# Interface chemistry of a minibinder against a Nocardia DUF3263 protein

The surface covered by the binder lay on a DUF3263 domain-containing protein from Nocardia, across two helical segments and the loop between them. It combined aromatic side chains and a valine with two adjacent acidic residues and an arginine. All structures and binding effects described here were computed, and none was measured.

Target sequence: MNQMETELLEFAVAWAPYGGNDDEAFVRFGLSSVQFHARLLRLLHGPAAHVLTHATRAALHRQCSDRLRHVRYENDRPA

Starting binder, 78 residues: MEREELLEELEELIDEIEEENPESEEIRTAVEEAKRTLRSIAPYLSEEYMRRIVRAAKKAIGKPREPAIEFLKTIISL

Folding the sequences together gives this model.
Amino acid sequence: MNQMETELLEFAVAWAPYGGNDDEAFVRFGLSSVQFHARLLRLLHGPAAHVLTHATRAALHRQCSDRLRHVRYENDRPA
Amino acid sequence: MEREELLEELEELIDEIEEENPESEEIRTAVEEAKRTLRSIAPYLSEEYMRRIVRAAKKAIGKPREPAIEFLKTIISL
């Protein structure tokens, strides 16, 4: 896991009990909410998530699901 | 002018984070560094970017030490 991915996961963990901080994620990582949560979701499915508690993983999965719900409409749009 | 008002508001929010954690040396040190960073970089930030920082800071108010420290690290990393 590279340095940005480590920082991103640590950030997400710190904010997990409070539902995240999308404005701060944009300021820190230059990522929109969708971009941030797509990356976070990939990390949650990878080995980095094994050090997290079940509660933290569940909270972060829920957060990602909530933020990415609207992406289905945009991704399903024909170009 | 509005950028100056946003910077002033942000420094007040950062002071409030410090006041909420009076016994934390880690927070005191991070606040000093965050203010120094902000004063150095603020002339180069847009008003929209400053408004995002202010909104992020407002969410950190009233939170425990862990997200508060994380927010201060975000400012220091600018």

The binder used its third and fourth helices. On helix 3, Y49 and I53 covered target V27, R52 and R55 formed salt bridges with target D23, and A56 lay against target D23 and E24. Binder K59, A60, K63, P64 and P67 gathered around target W15 and Y18, while E70, F71 and T74 of helix 4 faced the region of target E24 and R28. Each step applied its swaps to the template, meaning the best design up to that point.

## The faces of helices 3 and 4

Step 1 combined A56N and A60M, which were predicted to hinder binding severely. In the template, A56 had accompanied its packing with a backbone hydrogen bond to target N21, and A60 had rested on target W15. The variant could not be placed reliably on the target. Crowding at either alanine site was plausible, but the two swaps could not be separated, and neither was kept.

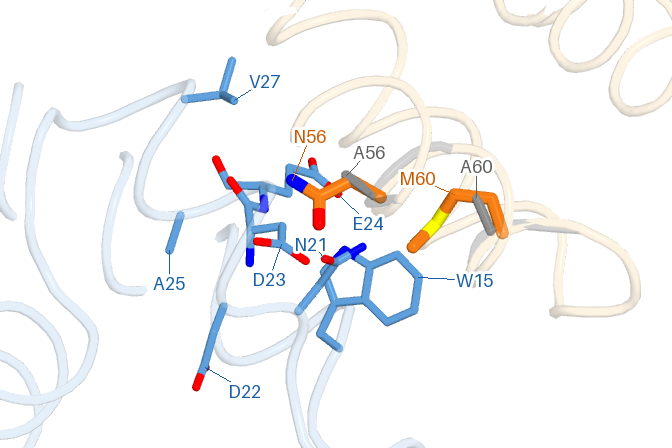
Binder swaps A56N and A60M laid onto the earlier design's pose, with old side chains in gray, new ones in orange, and target residues including W15, N21, D23 and E24 in blue. Only one of the repeated predictions is pictured each time, with dashes for its possible hydrogen bonds; the text follows the consensus of the predictions, so the two can differ.

In step 2, our model estimated that E70S boosted binding. The glutamate had lain against target F11 and A14 and formed a salt bridge with target R28, whereas the serine gave up these contacts and hydrogen-bonded to target E24. A short, neutral hydroxyl may have suited the neighborhood of that carboxylate better than a second negative charge. This variant became the template.

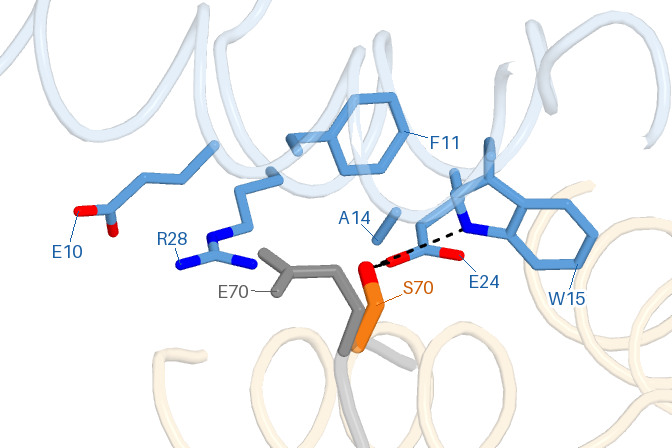
Binder swap E70S beside target F11, A14, E24 and R28.

Step 3 paired R52H with S70P, and our model suggested that they greatly hindered recognition of the target. H52 still met target F26 but held target D23 by a hydrogen bond instead of a salt bridge. P70 lost the bond to target E24 and only grazed the surface. Proline, which lacks a backbone NH, may also have disturbed helix 4. Either swap could have been responsible, and both were dropped.

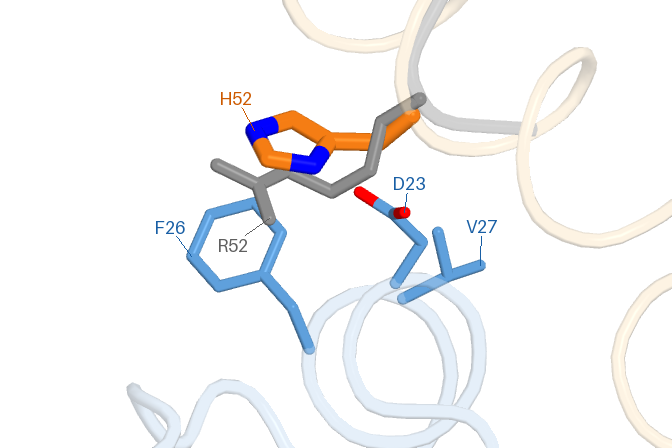
Binder swap R52H with target D23, F26 and V27.

For this binder, A56I with L78D in step 4 was predicted to be very damaging to binding. L78 had only brushed target V27, while A56 had sat within the interface, and the variant had no dependable bound arrangement. A β-branched isoleucine might have fitted poorly in the helix, or an added carboxylate might have been unwelcome near the acidic site. The template was unchanged.

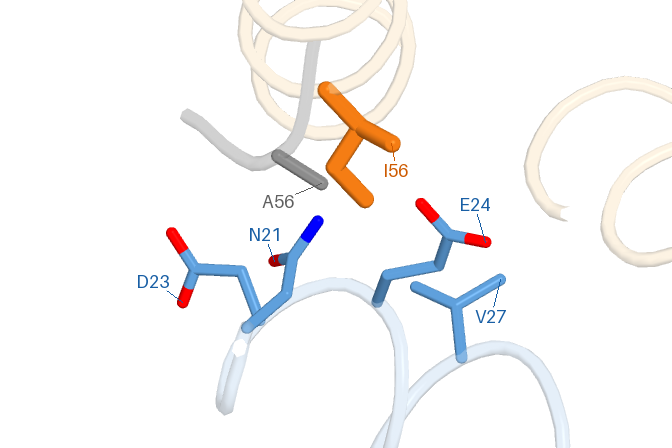
Binder swap A56I among target N21, D23, E24 and V27.

Step 5 introduced I41V and Y49F, which by our model's estimate improved binding. Position 41, in helix 2, made no lasting target contact with either side chain. F49 covered target F26 and V27 just as the tyrosine had, and the tyrosine's initial hydrogen bond to the target V27 backbone was already absent in the template. A plain ring may have suited this nonpolar patch, although the contacts did not show which swap mattered. Both were carried forward.

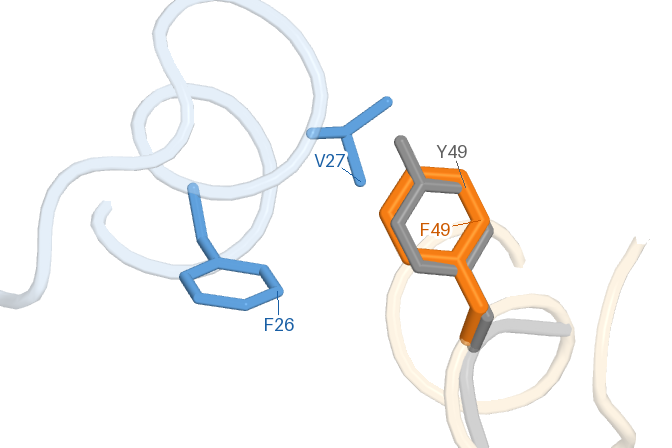
Binder swap Y49F next to target F26 and V27.

## The tryptophan patch and the helix 4 flank

For A60S in step 6, our model suggested poorer recognition of the target. The alanine methyl group had nestled against target W15, but the serine made only glancing contact with target W15 and N21. The hydroxyl probably weakened a nonpolar contact without gaining a hydrogen bond in return, and alanine was retained.

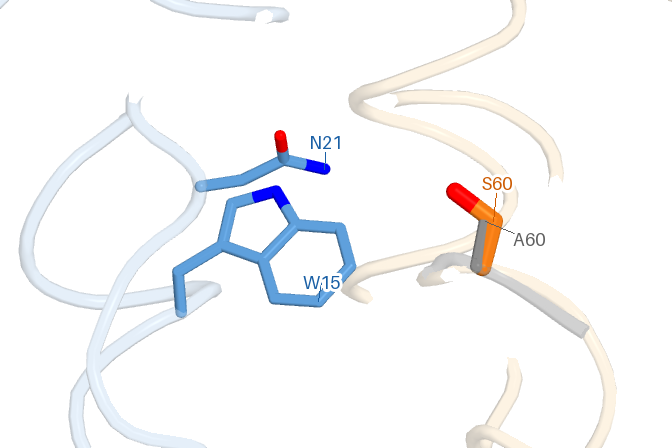
Binder swap A60S near target W15 and N21.

Step 7 joined K59L to S70F, and predicted binding fell sharply. L59 stayed against target W15 and N21 but could not reproduce the lysine's hydrogen bond to the backbone of target G20. F70 exchanged the bond to target E24 for contact with target E10, F11 and A14 and a backbone hydrogen bond to target R28. Binder E66 also reached target A14, and binder T74 bonded to target R28. These additions apparently did not repay the loss of one or both original hydrogen bonds, and the pair was discarded.

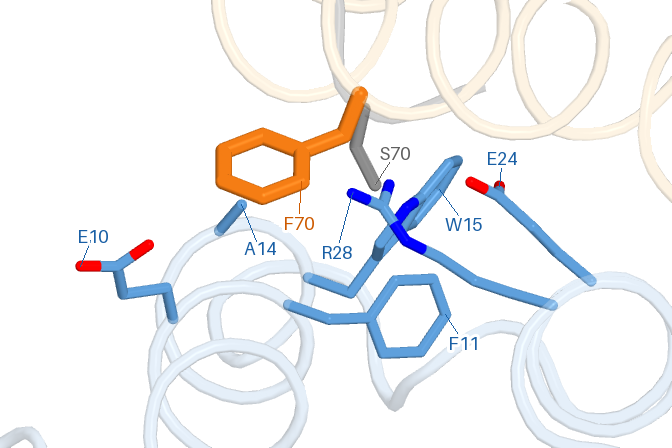
Binder swap S70F with target E10, F11, A14, E24 and R28.

In step 8, our model estimated that E33K with S77K left binding essentially unchanged. Position 33, in helix 2, had no persistent target contact before or after. S77 had skimmed target R28, and K77 formed a salt bridge with target E7 while bringing its positive charge close to that arginine. Attraction and repulsion may have cancelled. Neither swap was adopted.

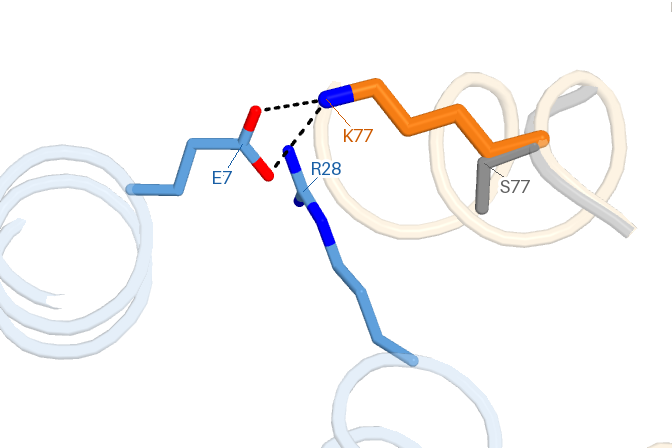
Binder swap S77K with target E7 and R28.

## The acidic center and its surroundings

Step 9 tested A56H with K63F, which our model suggested strongly impaired recognition. The swaps altered both the alanine facing target D23 and E24 and the loop lysine lying across target W15 and Y18. No trustworthy complex emerged, so the new contacts were unknown. A rigid ring at position 56 may have been hard to accommodate, but a contribution from K63F could not be excluded. The template stood.

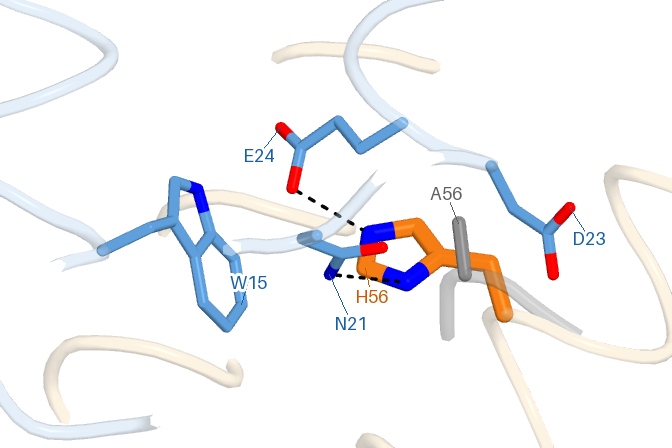
Binder swap A56H among target W15, N21, D23 and E24.

For this binder, A56S alone in step 10 was predicted to hinder binding. Serine preserved the backbone hydrogen bond to target N21 and the contacts with target D23 and E24, yet binder F71 no longer rested against target E24. Even one added hydroxyl thus seemed able to disturb the seating of the neighboring helix, perhaps because it was costly to bury. Alanine stayed.

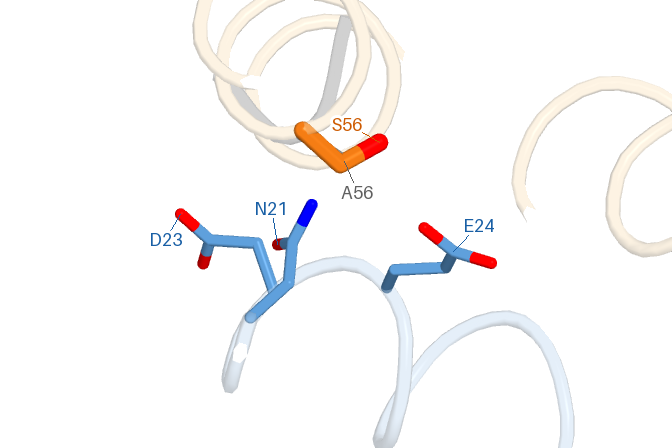
Binder swap A56S beside target N21, D23 and E24.

In step 11, our model estimated that R65E did not appreciably change binding. Neither side chain at this helix 4 position engaged the target consistently, which probably explained why a full charge reversal was tolerated. The template kept its arginine.

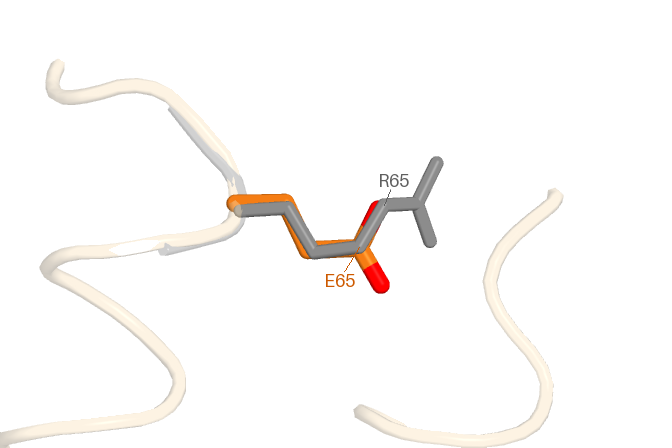
Binder swap R65E, with no target residue close enough to be drawn.

Our model suggested that R52K, in step 12, had little effect on recognition. The lysine maintained contact with target F26 but lacked the salt bridge to target D23. That particular bridge therefore appeared dispensable, possibly because the positive charge remained and binder R55 also served the same aspartate. The swap was not carried forward.

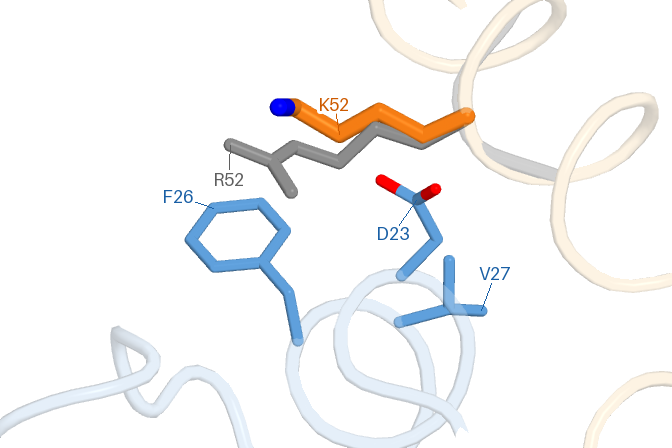
Binder swap R52K near target D23, F26 and V27.

Step 13 combined A56N with S70W, at a large predicted cost to binding. The variant found no convincing position on the target. Tryptophan removed the hydroxyl that had bonded to target E24, and asparagine put a polar amide where a methyl group had met the acidic pair. A56N had now fared badly with two different partners, which cast suspicion on it without isolating it. Both swaps were rejected.

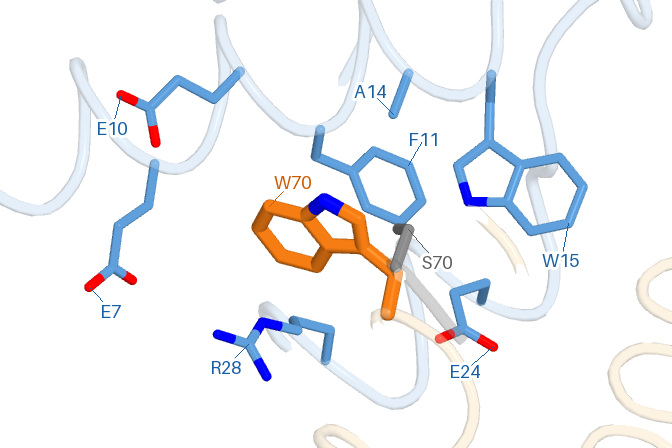
Binder swap S70W with target residues including F11, A14, W15, E24 and R28.

In step 14, our model estimated that A56Y with K63V greatly diminished binding, and the bound arrangement was again too uncertain to interpret. Tyrosine may have been too bulky beside target D23 and E24, while valine lacked the reach that had let K63 span target W15 and Y18. Their shares of the loss were unresolved, and neither was kept.

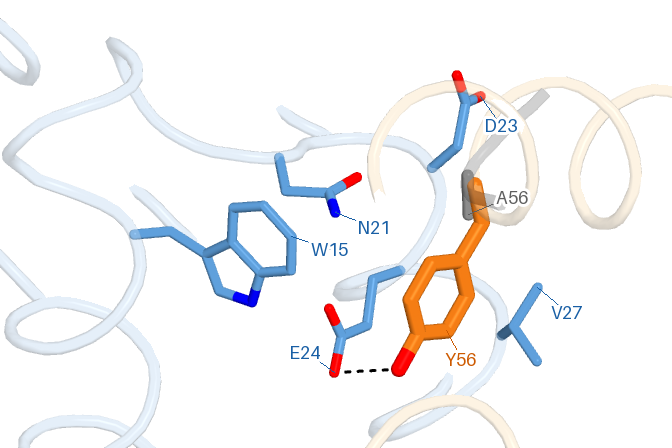
Binder swap A56Y among target W15, N21, D23, E24 and V27.

## Helix 3 and positions outside the contact surface

For A60L in step 15, our model suggested much weaker recognition. Leucine still touched target W15, but binder K59 lost its contact with target N21, as though the extra bulk had displaced that part of helix 3. Together with A60S, this implied that position 60 favored a side chain both small and nonpolar. The alanine remained.

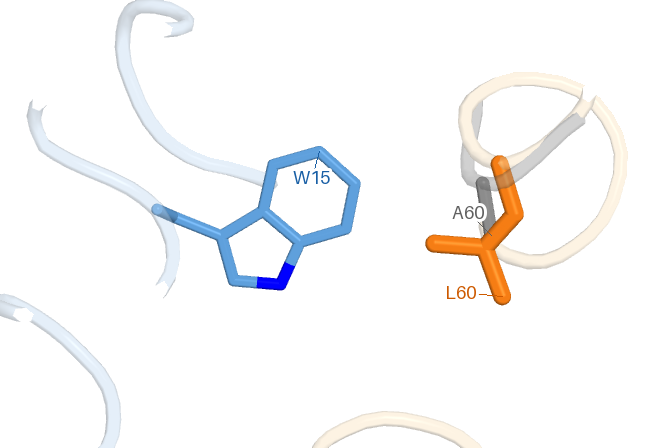
Binder swap A60L against target W15.

Step 16 made the binder swaps N21L and Y44G, which were predicted to help binding. Binder position 21, in a loop, and position 44, in helix 2, made no stable contact with the target in either form, so the contacts did not explain the gain. An indirect effect through the binder's own fold was possible. The two swaps entered the template together.

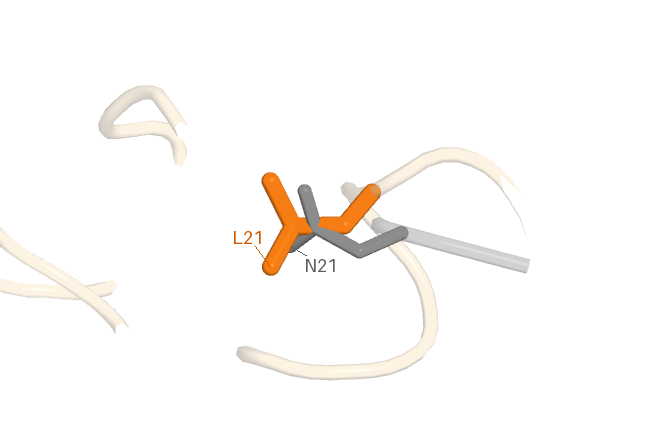
Binder swap N21L, with no target residue near enough to be drawn.

In step 17, our model estimated that R52V with A56L left binding about the same. V52 gave up target D23 and F26 and scarcely reached target V27. L56 lost the backbone hydrogen bond to target N21 but lay against target D23, E24 and V27. Binder S70 gained a hydrogen bond to target W15, while binder F49, I53 and R55 lost their packing against target F26, V27 and D23, respectively. A larger residue could therefore occupy position 56, perhaps because the shorter V52 allowed helix 3 to settle differently, though leucine was never tried alone. The template was retained.

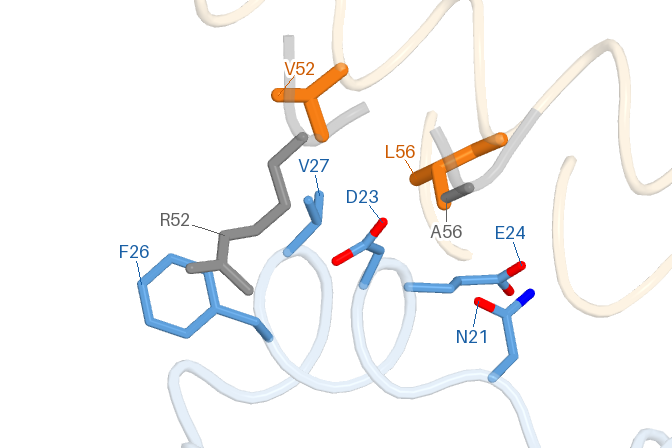
Binder swaps A56L and R52V with target N21, D23, E24, F26 and V27.

## The complete interface

The best design was that of step 16, carrying N21L, I41V, Y44G, Y49F and E70S. Its predicted binding was far better than that of the starting binder, and its interface was modelled with confidence.

Final binder: MEREELLEELEELIDEIEEELPESEEIRTAVEEAKRTLRSVAPGLSEEFMRRIVRAAKKAIGKPREPAISFLKTIISL

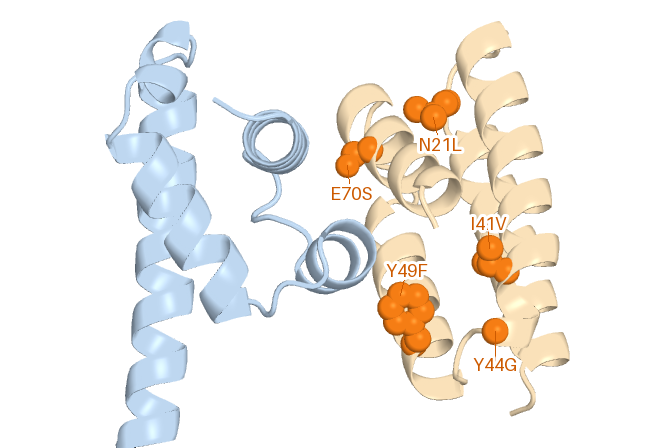
The whole final complex, with the target in pale blue, the binder in pale orange and side chains that differ from the start as orange spheres.

The predictions favored an interface carried by helices 3 and 4 and their connecting loop. At one end, nonpolar binder F49 and I53 covered the patch formed by target F26 and V27, and basic R52 and R55 faced target D23, with lysine an acceptable substitute at 52. At the other, binder K59, K63, P64 and P67 laid aliphatic surfaces around target W15 and Y18, with K59 also bonding to the target G20 backbone. Between them, target E24 was hydrogen-bonded by binder S70, T74 and the backbone of F71. Several of these positions were never varied, so their roles rested on modelled contacts alone.

The clearest predicted preferences were for small side chains: alanine at binder positions 56 and 60, and serine rather than glutamate at 70. The predictions argued against a hydroxyl at either alanine site and against added bulk at 60. Pairs of swaps that placed asparagine, isoleucine or an aromatic ring at 56, or proline or an aromatic ring at 70, all fared very poorly, and leucine at 56 merely broke even alongside R52V. Extra contacts or an extra salt bridge did not in themselves improve predicted binding.